# Nanobody design against a Bacillus AMP-binding enzyme

Target, a Bacillus AMP-binding enzyme (possibly a single domain of it): QIKIRGYRVELGEVSNQLLEHKNVQQAVVIDQVDSNGKKFLCAYIVVDDEKVMGSIREYLAQKLPEYMIPQYFVKLEKLPLTPNGKIDRKVLPEPKLIEDDKSLN

Starting nanobody: DVQLVESGGGLVQAGGSLGLSCAASGTISSIYAMGWYRQAPGKQREMVATSYSDGSTNYADSAKGRFTISRDNAKNTVYLQMNSLKPEDTAVYYCNYIVSGYDSISAKYWGQGTQVTVSS

Co-folded model of the target and the binder:
């Protein structure tokens, strides 16, 4: 459990809600800190249909309050795990912002 | 690794009843949801009933009042009692678990499916 803008957030609740989407097969949500020291969420998801990436934010917005919605969604072919079965954060890609075309946000 | 096995399917006449079960084996850390889905020929797989770890349940409109989901957490087993069956209930029924592991990783697991056929 972490705090985002004063709200307590269970990262597992966000990842479990992602799994309720029929095309999401695995998910993990990671808290990160921006250059101003503010925490934000990034979701790393494994999907069986790449088109999900264009709608997943809206899907979650119908299920969760805004402060629980990840700022970034990153598609992976598989979640990178350490030998102990934990997320290998060293090899997670940095969140990629949508290019300067704001129609994609 | 988690494996799911459904049982209890078969042929039944309209108005009849069937009970399905699904047992999970393997290492299971935390189960967020246990549920039943079905897929009729030529149709997409649809949710029938889901039991959540907080004790809440969700039923598809087509199942409400006729189907009951229950669970035995000690056996990692979910059940679906289906009453007042209709030919429209004919489908392959799949169990589905959503499991939360280390680092709040969530993953789905599906069973192989069990055929339910309701004759008129």
């Amino acid at each position: 459990q972490i705090k985002i803008r004063g709200y307590r957030v269970e990262l597992g609740e966000v990842s479990n809600q992602l799994l309720e989407h029929k095309n999401v097969q695995q998910a993990v949500v990671i808290d990160q800190v921006d250059s101003n020291g503010k925490k934000f969420l990034c979701a790393y998801i494994v999907v069986d249909d790449e088109k999900v990436m264009g709608s997943i934010r809206e899907y979650l917005a119908q299920k969760l309050p805004e402060y629980m919605i990840p700022q970034y969604f990153v598609k992976l072919e598989k979640l990178p795990l350490t030998p102990n079965g934990k997320i290998d954060r060293k090899v997670l890609p940095e969140p990629k912002l949508i290019e300067d075309d704001k129609s994609l946000n | 690794d988690v494996q799911l096995v459904e049982s209890g399917g078969g042929l039944v006449q309209a108005g009849g009843s069937l009970g399905l079960s699904c047992a999970a084996s393997g290492t299971i850390s935390s189960i967020y949801a246990m549920g039943w889905y079905r897929q009729a020929p030529g149709k997409q797989r649809e949710m029938v009933a889901t039991s959540y770890s907080d004790g809440s349940t969700n039923y598809a409109d087509s199942a409400k009042g006729r189907f009951t989901i229950s669970r035995d957490n000690a056996k990692n087993t979910v059940y679906l009692q289906m009453n007042s069956l209709k030919p429209e209930d004919t489908a392959v029924y799949y169990c589905n678990y959503i499991v939360s592991g280390y680092d709040s990783i969530s993953a789905k697991y599906w069973g192989q499916g069990t055929q339910v056929t309701v004759s008129s």

The site comprised a target helix spanning Leu11 to Glu20, a turn around Lys22, a strand from Gln25 to Val29, and a stretch from Leu79 to Arg89. The binder's CDR3 ran along the helix and strand and reached target Lys86 and Ile87, while its Tyr32 (CDR1) and Tyr52 (CDR2) met target Glu20. Numbering is sequential along each chain and follows no antibody scheme. All structures and binding effects were computed, not measured, and may be mistaken.

1. Tyr32Ala, Ser104Thr and Ala107Val. Computationally, this mutant bound far less favorably than the starting design, which remained the incumbent. Binder Tyr32 had rested against target Asn16 and Glu20 and hydrogen-bonded to Gln17 and Glu20. In CDR3, Ser104 had lain against target Leu11, and Ala107 had only grazed the surface. The mutant could not be placed reliably on the target. Loss of the aromatic ring was a plausible cause, although the two added β-branched side chains may have contributed.

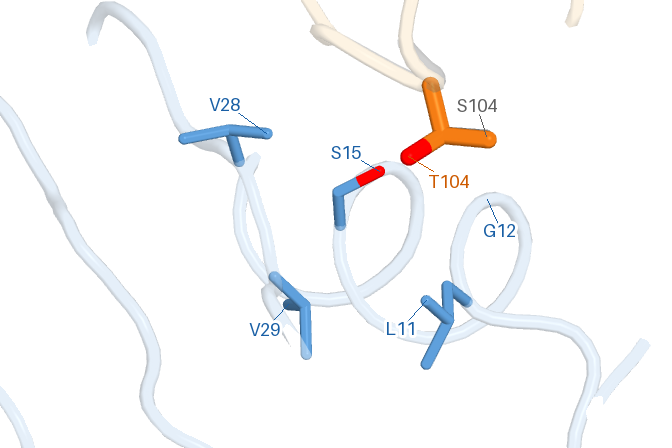
Ser104Thr near target Leu11, Ser15 and Val29, with the old side chain gray, the new one orange and target residues blue. Dashes in these pictures mark polar contacts in a single prediction; the text goes by what most predictions agree on, which may be fewer bonds.

2. Tyr32Ser. Our calculations indicated that this change strongly disfavored complex formation, and no dependable binding mode emerged. Serine kept a hydroxyl but held it close to the backbone. It probably could neither reach target Gln17 and Glu20 nor cover the helix as the tyrosine ring had.

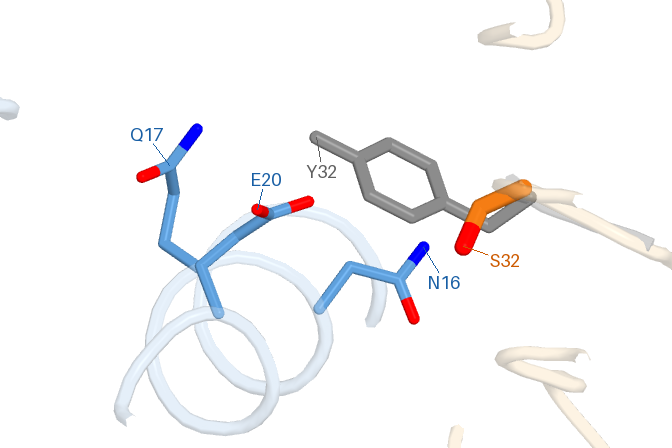
Tyr32Ser beside target Asn16, Gln17 and Glu20.

3. Asp103Val. Carrying this change, the binder was predicted to attach much less firmly. Asp103 in CDR3 had leaned on target Lys86 and Ile87 and hydrogen-bonded to the Ile87 backbone. A valine side chain cannot make that bond, and its branching may also have disturbed the loop's shape. The mutant's placement was too uncertain to tell.

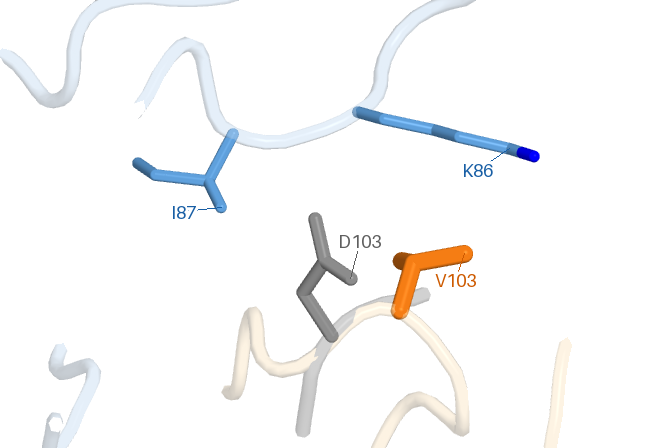
Asp103Val beside target Lys86 and Ile87.

4. Tyr52Phe, Ser106Tyr, Ala107Gln and Lys108Ala. This mutant probably bound far worse, according to the model, which gave no trustworthy complex. Binder Ser106 had sat close against target Ser15 and Leu19, where tyrosine was unlikely to fit. Binder Lys108 had donated hydrogen bonds to the target backbone at Leu19, His21, Lys22 and Val24, which alanine's methyl could not do. Both were plausible liabilities, but neither was tested alone.

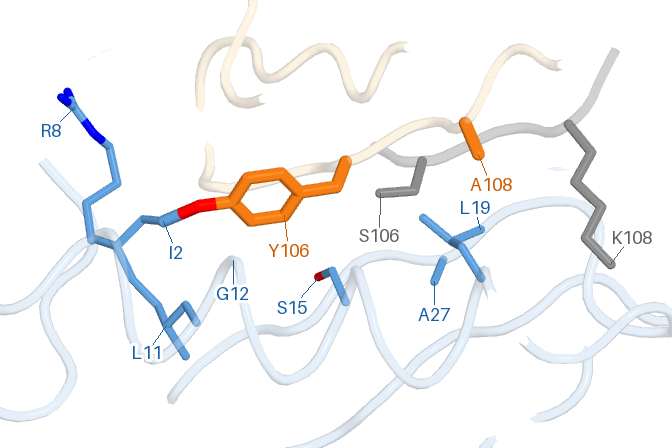
Ser106Tyr and Lys108Ala, with target residues including Ser15, Leu19 and Ala27.

5. Tyr32Asp. In the computation, the mutant compared very unfavorably with the incumbent and settled into no clear orientation. Like serine, aspartate removed the ring that had covered target Asn16 and Glu20. It also brought a negative charge toward Glu20, although mutant 2 suggested that losing the tyrosine was damaging enough without repulsion.

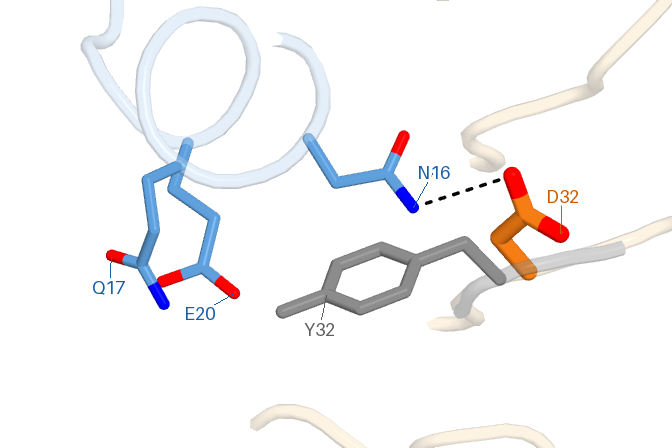
Tyr32Asp beside target Asn16, Gln17 and Glu20.

6. Ser106Ala. The calculations indicated that this change favored complex formation, and the mutant became the incumbent. Alanine gave up the serine's hydrogen bonds to target Ser15 and Asn16, but kept the packing against Ser15 and Leu19 and the backbone pairing with Ala27. Nearby, binder Ser104 gained a hydrogen bond to the target Val29 backbone, and binder Ile105 exchanged contact with target Leu79 for Lys86. A methyl may have suited this tight, partly nonpolar spot because a buried hydroxyl does not always recover the cost of leaving water.

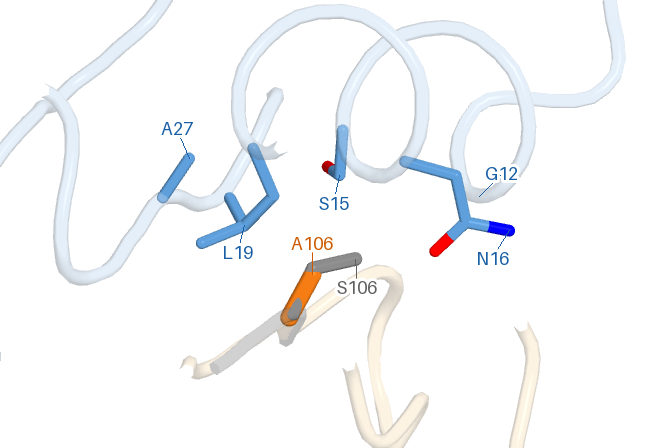
Ser106Ala among target Ser15, Asn16, Leu19 and Ala27.

7. Tyr32Asp, Ile105Leu and Ala107Gly. With these changes, the binder was expected to attach far less firmly, and its position on the target was unresolved. Tyr32Asp had already been harmful alone and could have accounted for the result. The effects of reshaping binder Ile105, which had touched target Val28, Lys86 and Ile87, or of loosening CDR3 with glycine could not be separated from it.

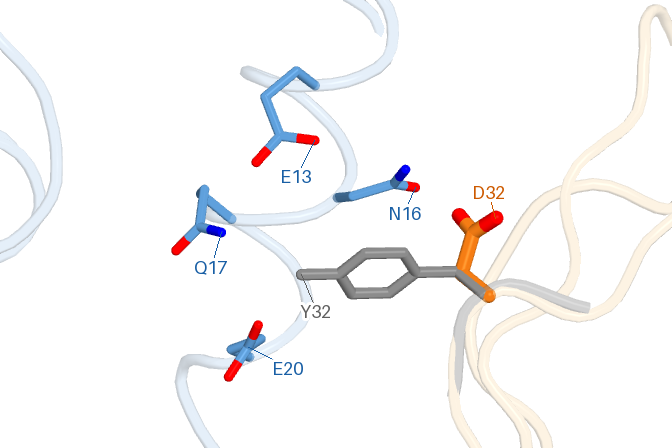
Tyr32Asp, laid onto the earlier design's pose, near target Glu13, Asn16, Gln17 and Glu20.

8. Asp54Ser, Ile105Phe and Lys108Arg. By prediction, this mutant probably bound better, and all three changes were carried forward. Binder Phe105 kept target Ile87 and traded Val28 and Lys86 for Gln26, Leu79 and Leu81, spreading over a mostly hydrophobic patch. Binder Arg108 retained the hydrogen bonds to the target backbone at Leu19, His21 and Val24, and now lay against Lys22 instead of bonding to it. Exposed carbonyls at the end of a helix generally suit such a cationic donor. Framework Arg45 gained a backbone hydrogen bond to target Lys22, while binder Asp103 lost its hold on target Ile87. Position 54 in CDR2 made no persistent contact with either side chain, so the CDR3 changes were the likelier contributors.

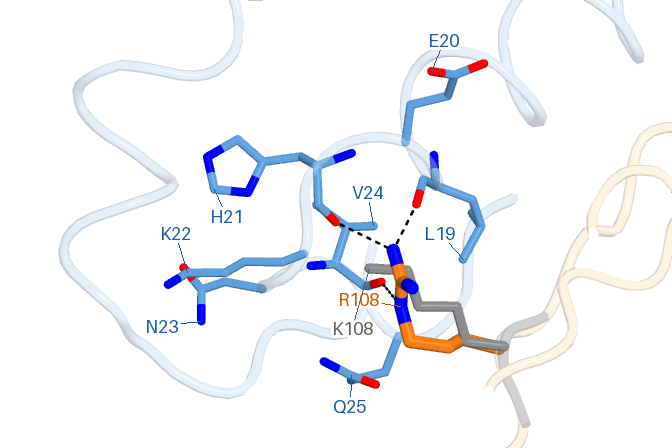
Lys108Arg beside the target segment from Leu19 to Gln25.

9. Tyr102Gln, Ser104Phe, Ala106Trp and Ala107Leu. Computationally, the binder with these changes bound much less favorably than the incumbent. No credible complex was obtained. Binder Ser104 and Ala106 had both fitted between the target helix and strand, against Leu11 and Leu19 respectively. Large aromatics there probably held CDR3 away from its backbone partners, though the other two changes may also have mattered.

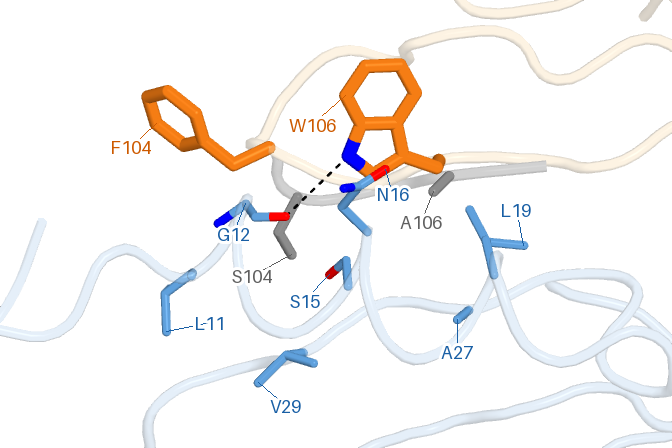
Ala106Trp and Ser104Phe among target Leu11, Ser15, Leu19, Ala27 and Val29.

10. Ser104Gly. Our calculations indicated that this change disfavored complex formation. Glycine preserved the backbone hydrogen bond to target Ser15 and bonded to Val29 through its own backbone in place of the serine hydroxyl. However, packing against target Leu11 disappeared, and binder Phe105 lost touch with target Gln26 and Leu81. A small side chain seemed useful here for filling space and perhaps for steadying the loop.

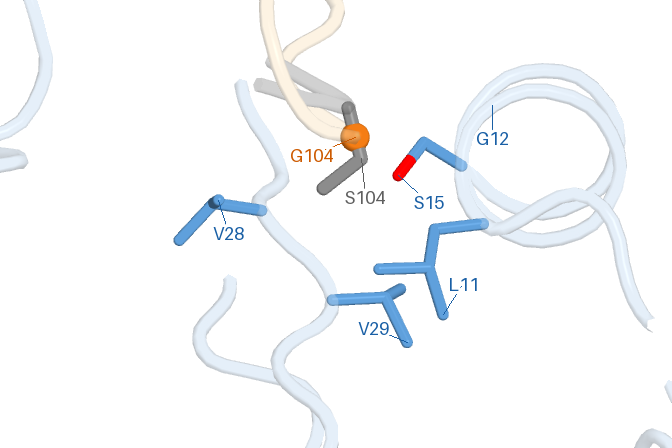
Ser104Gly near target Leu11, Ser15 and Val29.

11. Ser100Asn. Carrying this change, the binder was predicted to attach more firmly, and it became the incumbent. Both side chains hydrogen-bonded from CDR3 to target Asn16. Elsewhere, binder Tyr32 lost its bond to target Gln17, and binder Phe105 its contact with target Leu81. The longer amide may have met Asn16 with better geometry, but the contacts themselves did not explain the gain.

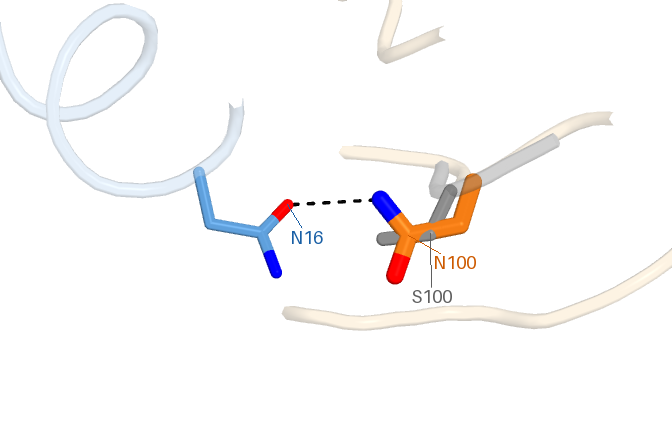
Ser100Asn beside target Asn16.

12. Asp103Glu. As modelled, this mutant probably bound about equally well, so the incumbent was kept. Binder Asp103 by now only brushed target Lys86 and Ile87, whereas the longer glutamate reached target Arg89 and formed a salt bridge. The attraction may have been offset by the cost of desolvating and ordering flexible, charged side chains.

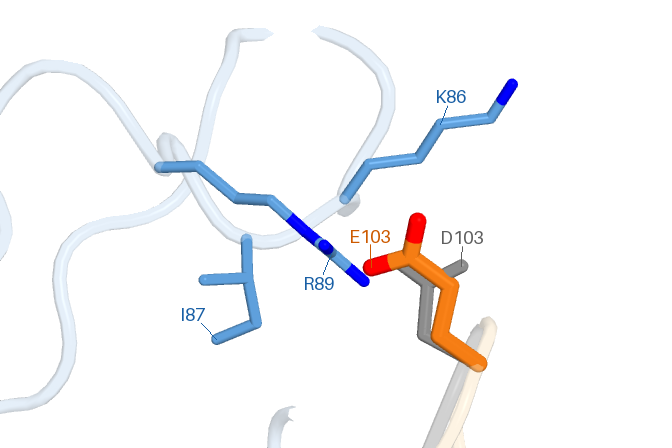
Asp103Glu near target Lys86, Ile87 and Arg89.

13. Asp103Glu, Phe105Lys, Ala106Leu and Ala107Val. The computed binding was far less favorable than the incumbent's, and no reliable arrangement was found. Lysine put a charge where binder Phe105 had met target Gln26, Leu79 and Ile87, and leucine added bulk to the confined spot beside target Ser15 and Leu19. These were the likeliest causes, particularly as Asp103Glu alone had been neutral.

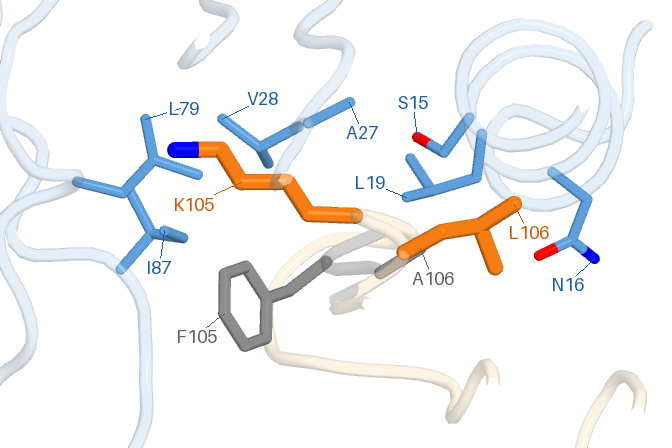
Ala106Leu and Phe105Lys, laid onto the earlier design's pose, near target Ser15, Leu19, Leu79 and Ile87.

14. Ile98Tyr. The calculations indicated that this change strongly disfavored complex formation. From the base of CDR3, tyrosine lay against target Leu19 just as isoleucine had, and binder Phe105 even regained target Leu81. The contacts therefore left the loss unexplained. The larger, more polar side chain may have fitted poorly beneath the loop.

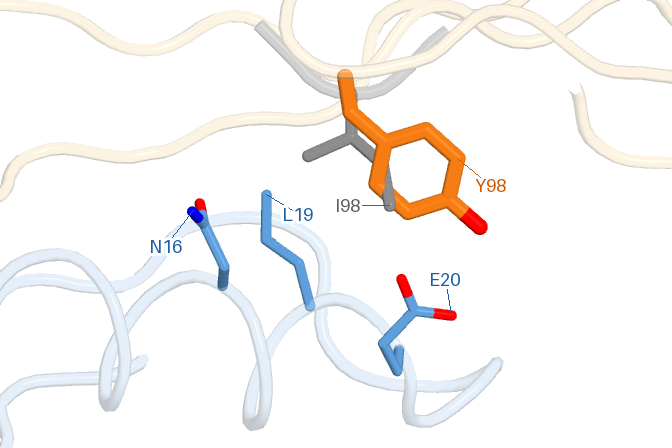
Ile98Tyr near target Asn16, Leu19 and Glu20.

15. Tyr102Pro. With this change, the binder was expected to attach about as firmly as before, and the incumbent stayed. Proline rested against target Lys86, as tyrosine had. This part of CDR3 apparently needed neither an aromatic ring nor a hydroxyl, and it tolerated a constrained backbone.

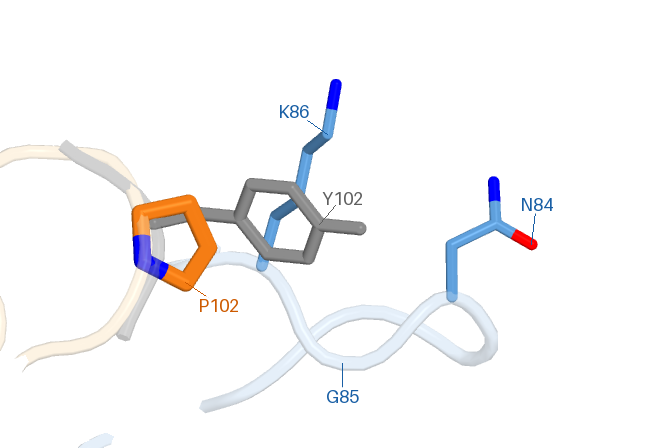
Tyr102Pro beside target Asn84, Gly85 and Lys86.

16. Tyr52Phe, Asp103Glu, Phe105Val and Ala107Ile. This mutant probably bound better, by our calculations, and replaced the incumbent. Binder Phe52 stayed against target Glu20 without the former hydrogen bond, and binder Glu103 only skimmed target Ile87 and Arg89. Binder Val105 sat on target Val28 in place of the phenylalanine's contacts with Gln26, Leu79 and Ile87. Binder Ile107 packed against target Gln26, which alanine had scarcely reached. Because β-branched residues favor an extended backbone, Val105 and Ile107 may have reinforced the pairing with the target strand, but no single change could be credited.

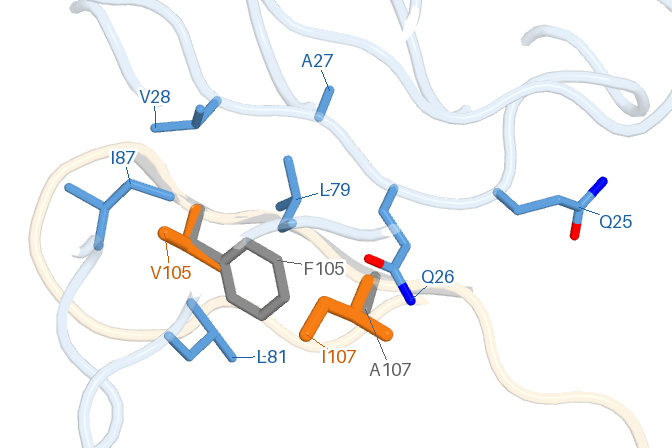
Phe105Val and Ala107Ile near target Gln26, Val28, Leu79 and Ile87.

17. Ala106Pro. Computationally, the proline mutant bound far less favorably than the incumbent and had no well-defined position on the target. Binder Ala106 had paired backbone to backbone with target Ala27, as had the serine before it. Proline lacks an amide hydrogen and adds a rigid ring, so it probably disrupted that pairing and crowded the site.

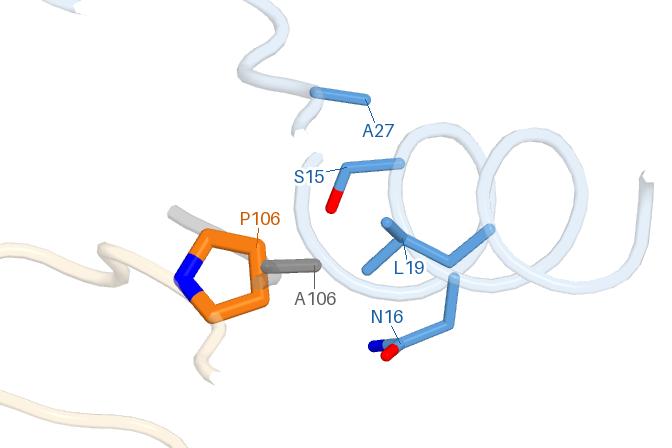
Ala106Pro among target Ser15, Asn16, Leu19 and Ala27.

18. Phe52His, Asn100Ser, Ser104Glu and Ile107Leu. Our calculations indicated that these changes strongly disfavored complex formation, although most contacts survived. Binder His52 hydrogen-bonded to target Glu20, and binder Ser100 and Leu107 still met target Asn16 and Gln26. Binder Glu104 lost the serine's bond to target Val29 but engaged Gly12, while binder Glu103 picked up target Lys86 and Ile87. The contacts gave no clear reason for so large a loss. Confining a carboxylate beside target Leu11 may have been costly, and Asn100Ser reversed an earlier gain.

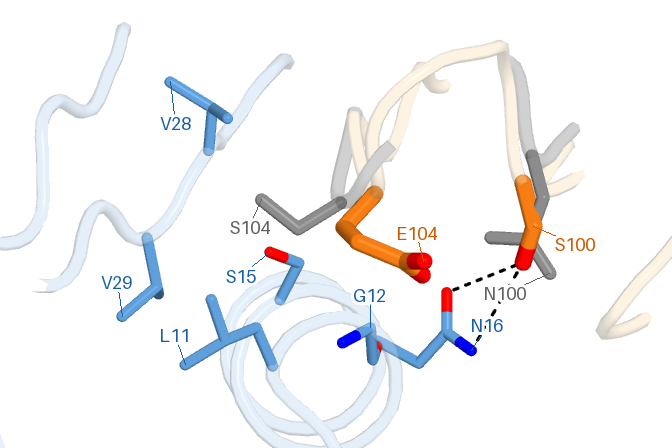
Ser104Glu and Asn100Ser near target Leu11, Gly12, Asn16 and Val29.

19. Tyr32Phe, Asn100Lys, Ser104Thr and Val105Glu. Carrying these changes, the binder was predicted to attach far less firmly, and its new contacts could not be determined. Glutamate introduced a charge where binder Val105 had touched the hydrophobic target Val28. The mutant also lacked the hydroxyl that had bonded to target Glu20 and the amide that had met Asn16, and it added a methyl near target Leu11. Any of these could have contributed.

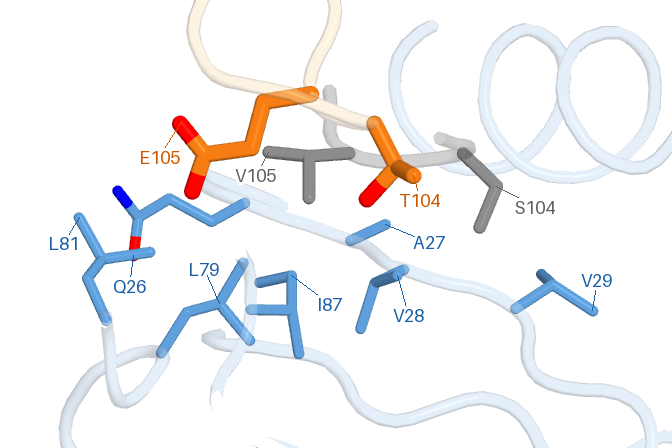
Ser104Thr and Val105Glu near target Val28, Val29, Leu79 and Ile87.

The best design was mutant 16, which was predicted to bind far better than the starting nanobody. It carried Tyr52Phe, Asp54Ser, Ser100Asn, Asp103Glu, Ile105Val, Ser106Ala, Ala107Ile and Lys108Arg.

Final sequence: DVQLVESGGGLVQAGGSLGLSCAASGTISSIYAMGWYRQAPGKQREMVATSFSSGSTNYADSAKGRFTISRDNAKNTVYLQMNSLKPEDTAVYYCNYIVNGYESVAIRYWGQGTQVTVSS

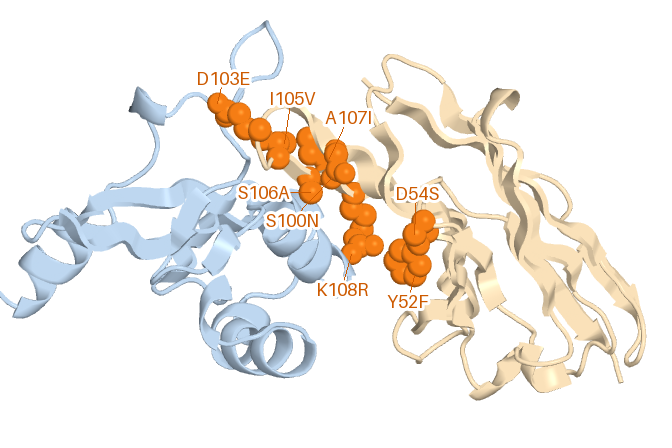
The whole final complex, with the target pale blue, the binder pale orange and the side chains that differ from the start as orange spheres.

Overall, the predictions favored a CDR3 that paired with the target strand, through the backbones of binder positions 106 and 108 against target Ala27 and Gln25. Between helix and strand they favored small side chains, with serine at binder position 104 and alanine at 106. The best design had hydrophobic, β-branched residues at 105 and 107 and arginine at 108 to bond with the end of the target helix, although these arrived only in combined changes. Along that helix, the preferred binder residues were Tyr32 over target Asn16 and Glu20, Ile98 on Leu19, and Asn100 at Asn16, accompanied by an aromatic ring at binder position 52.

Binder position 102 tolerated proline, and 103 accepted either acidic residue but not valine. The predictions argued against replacing Tyr32 with a short side chain, and against tyrosine at 98, glycine at 104 and proline at 106. On the less direct evidence of combined changes, they also disfavored bulk at 104 or 106 and charge at 104 or 105.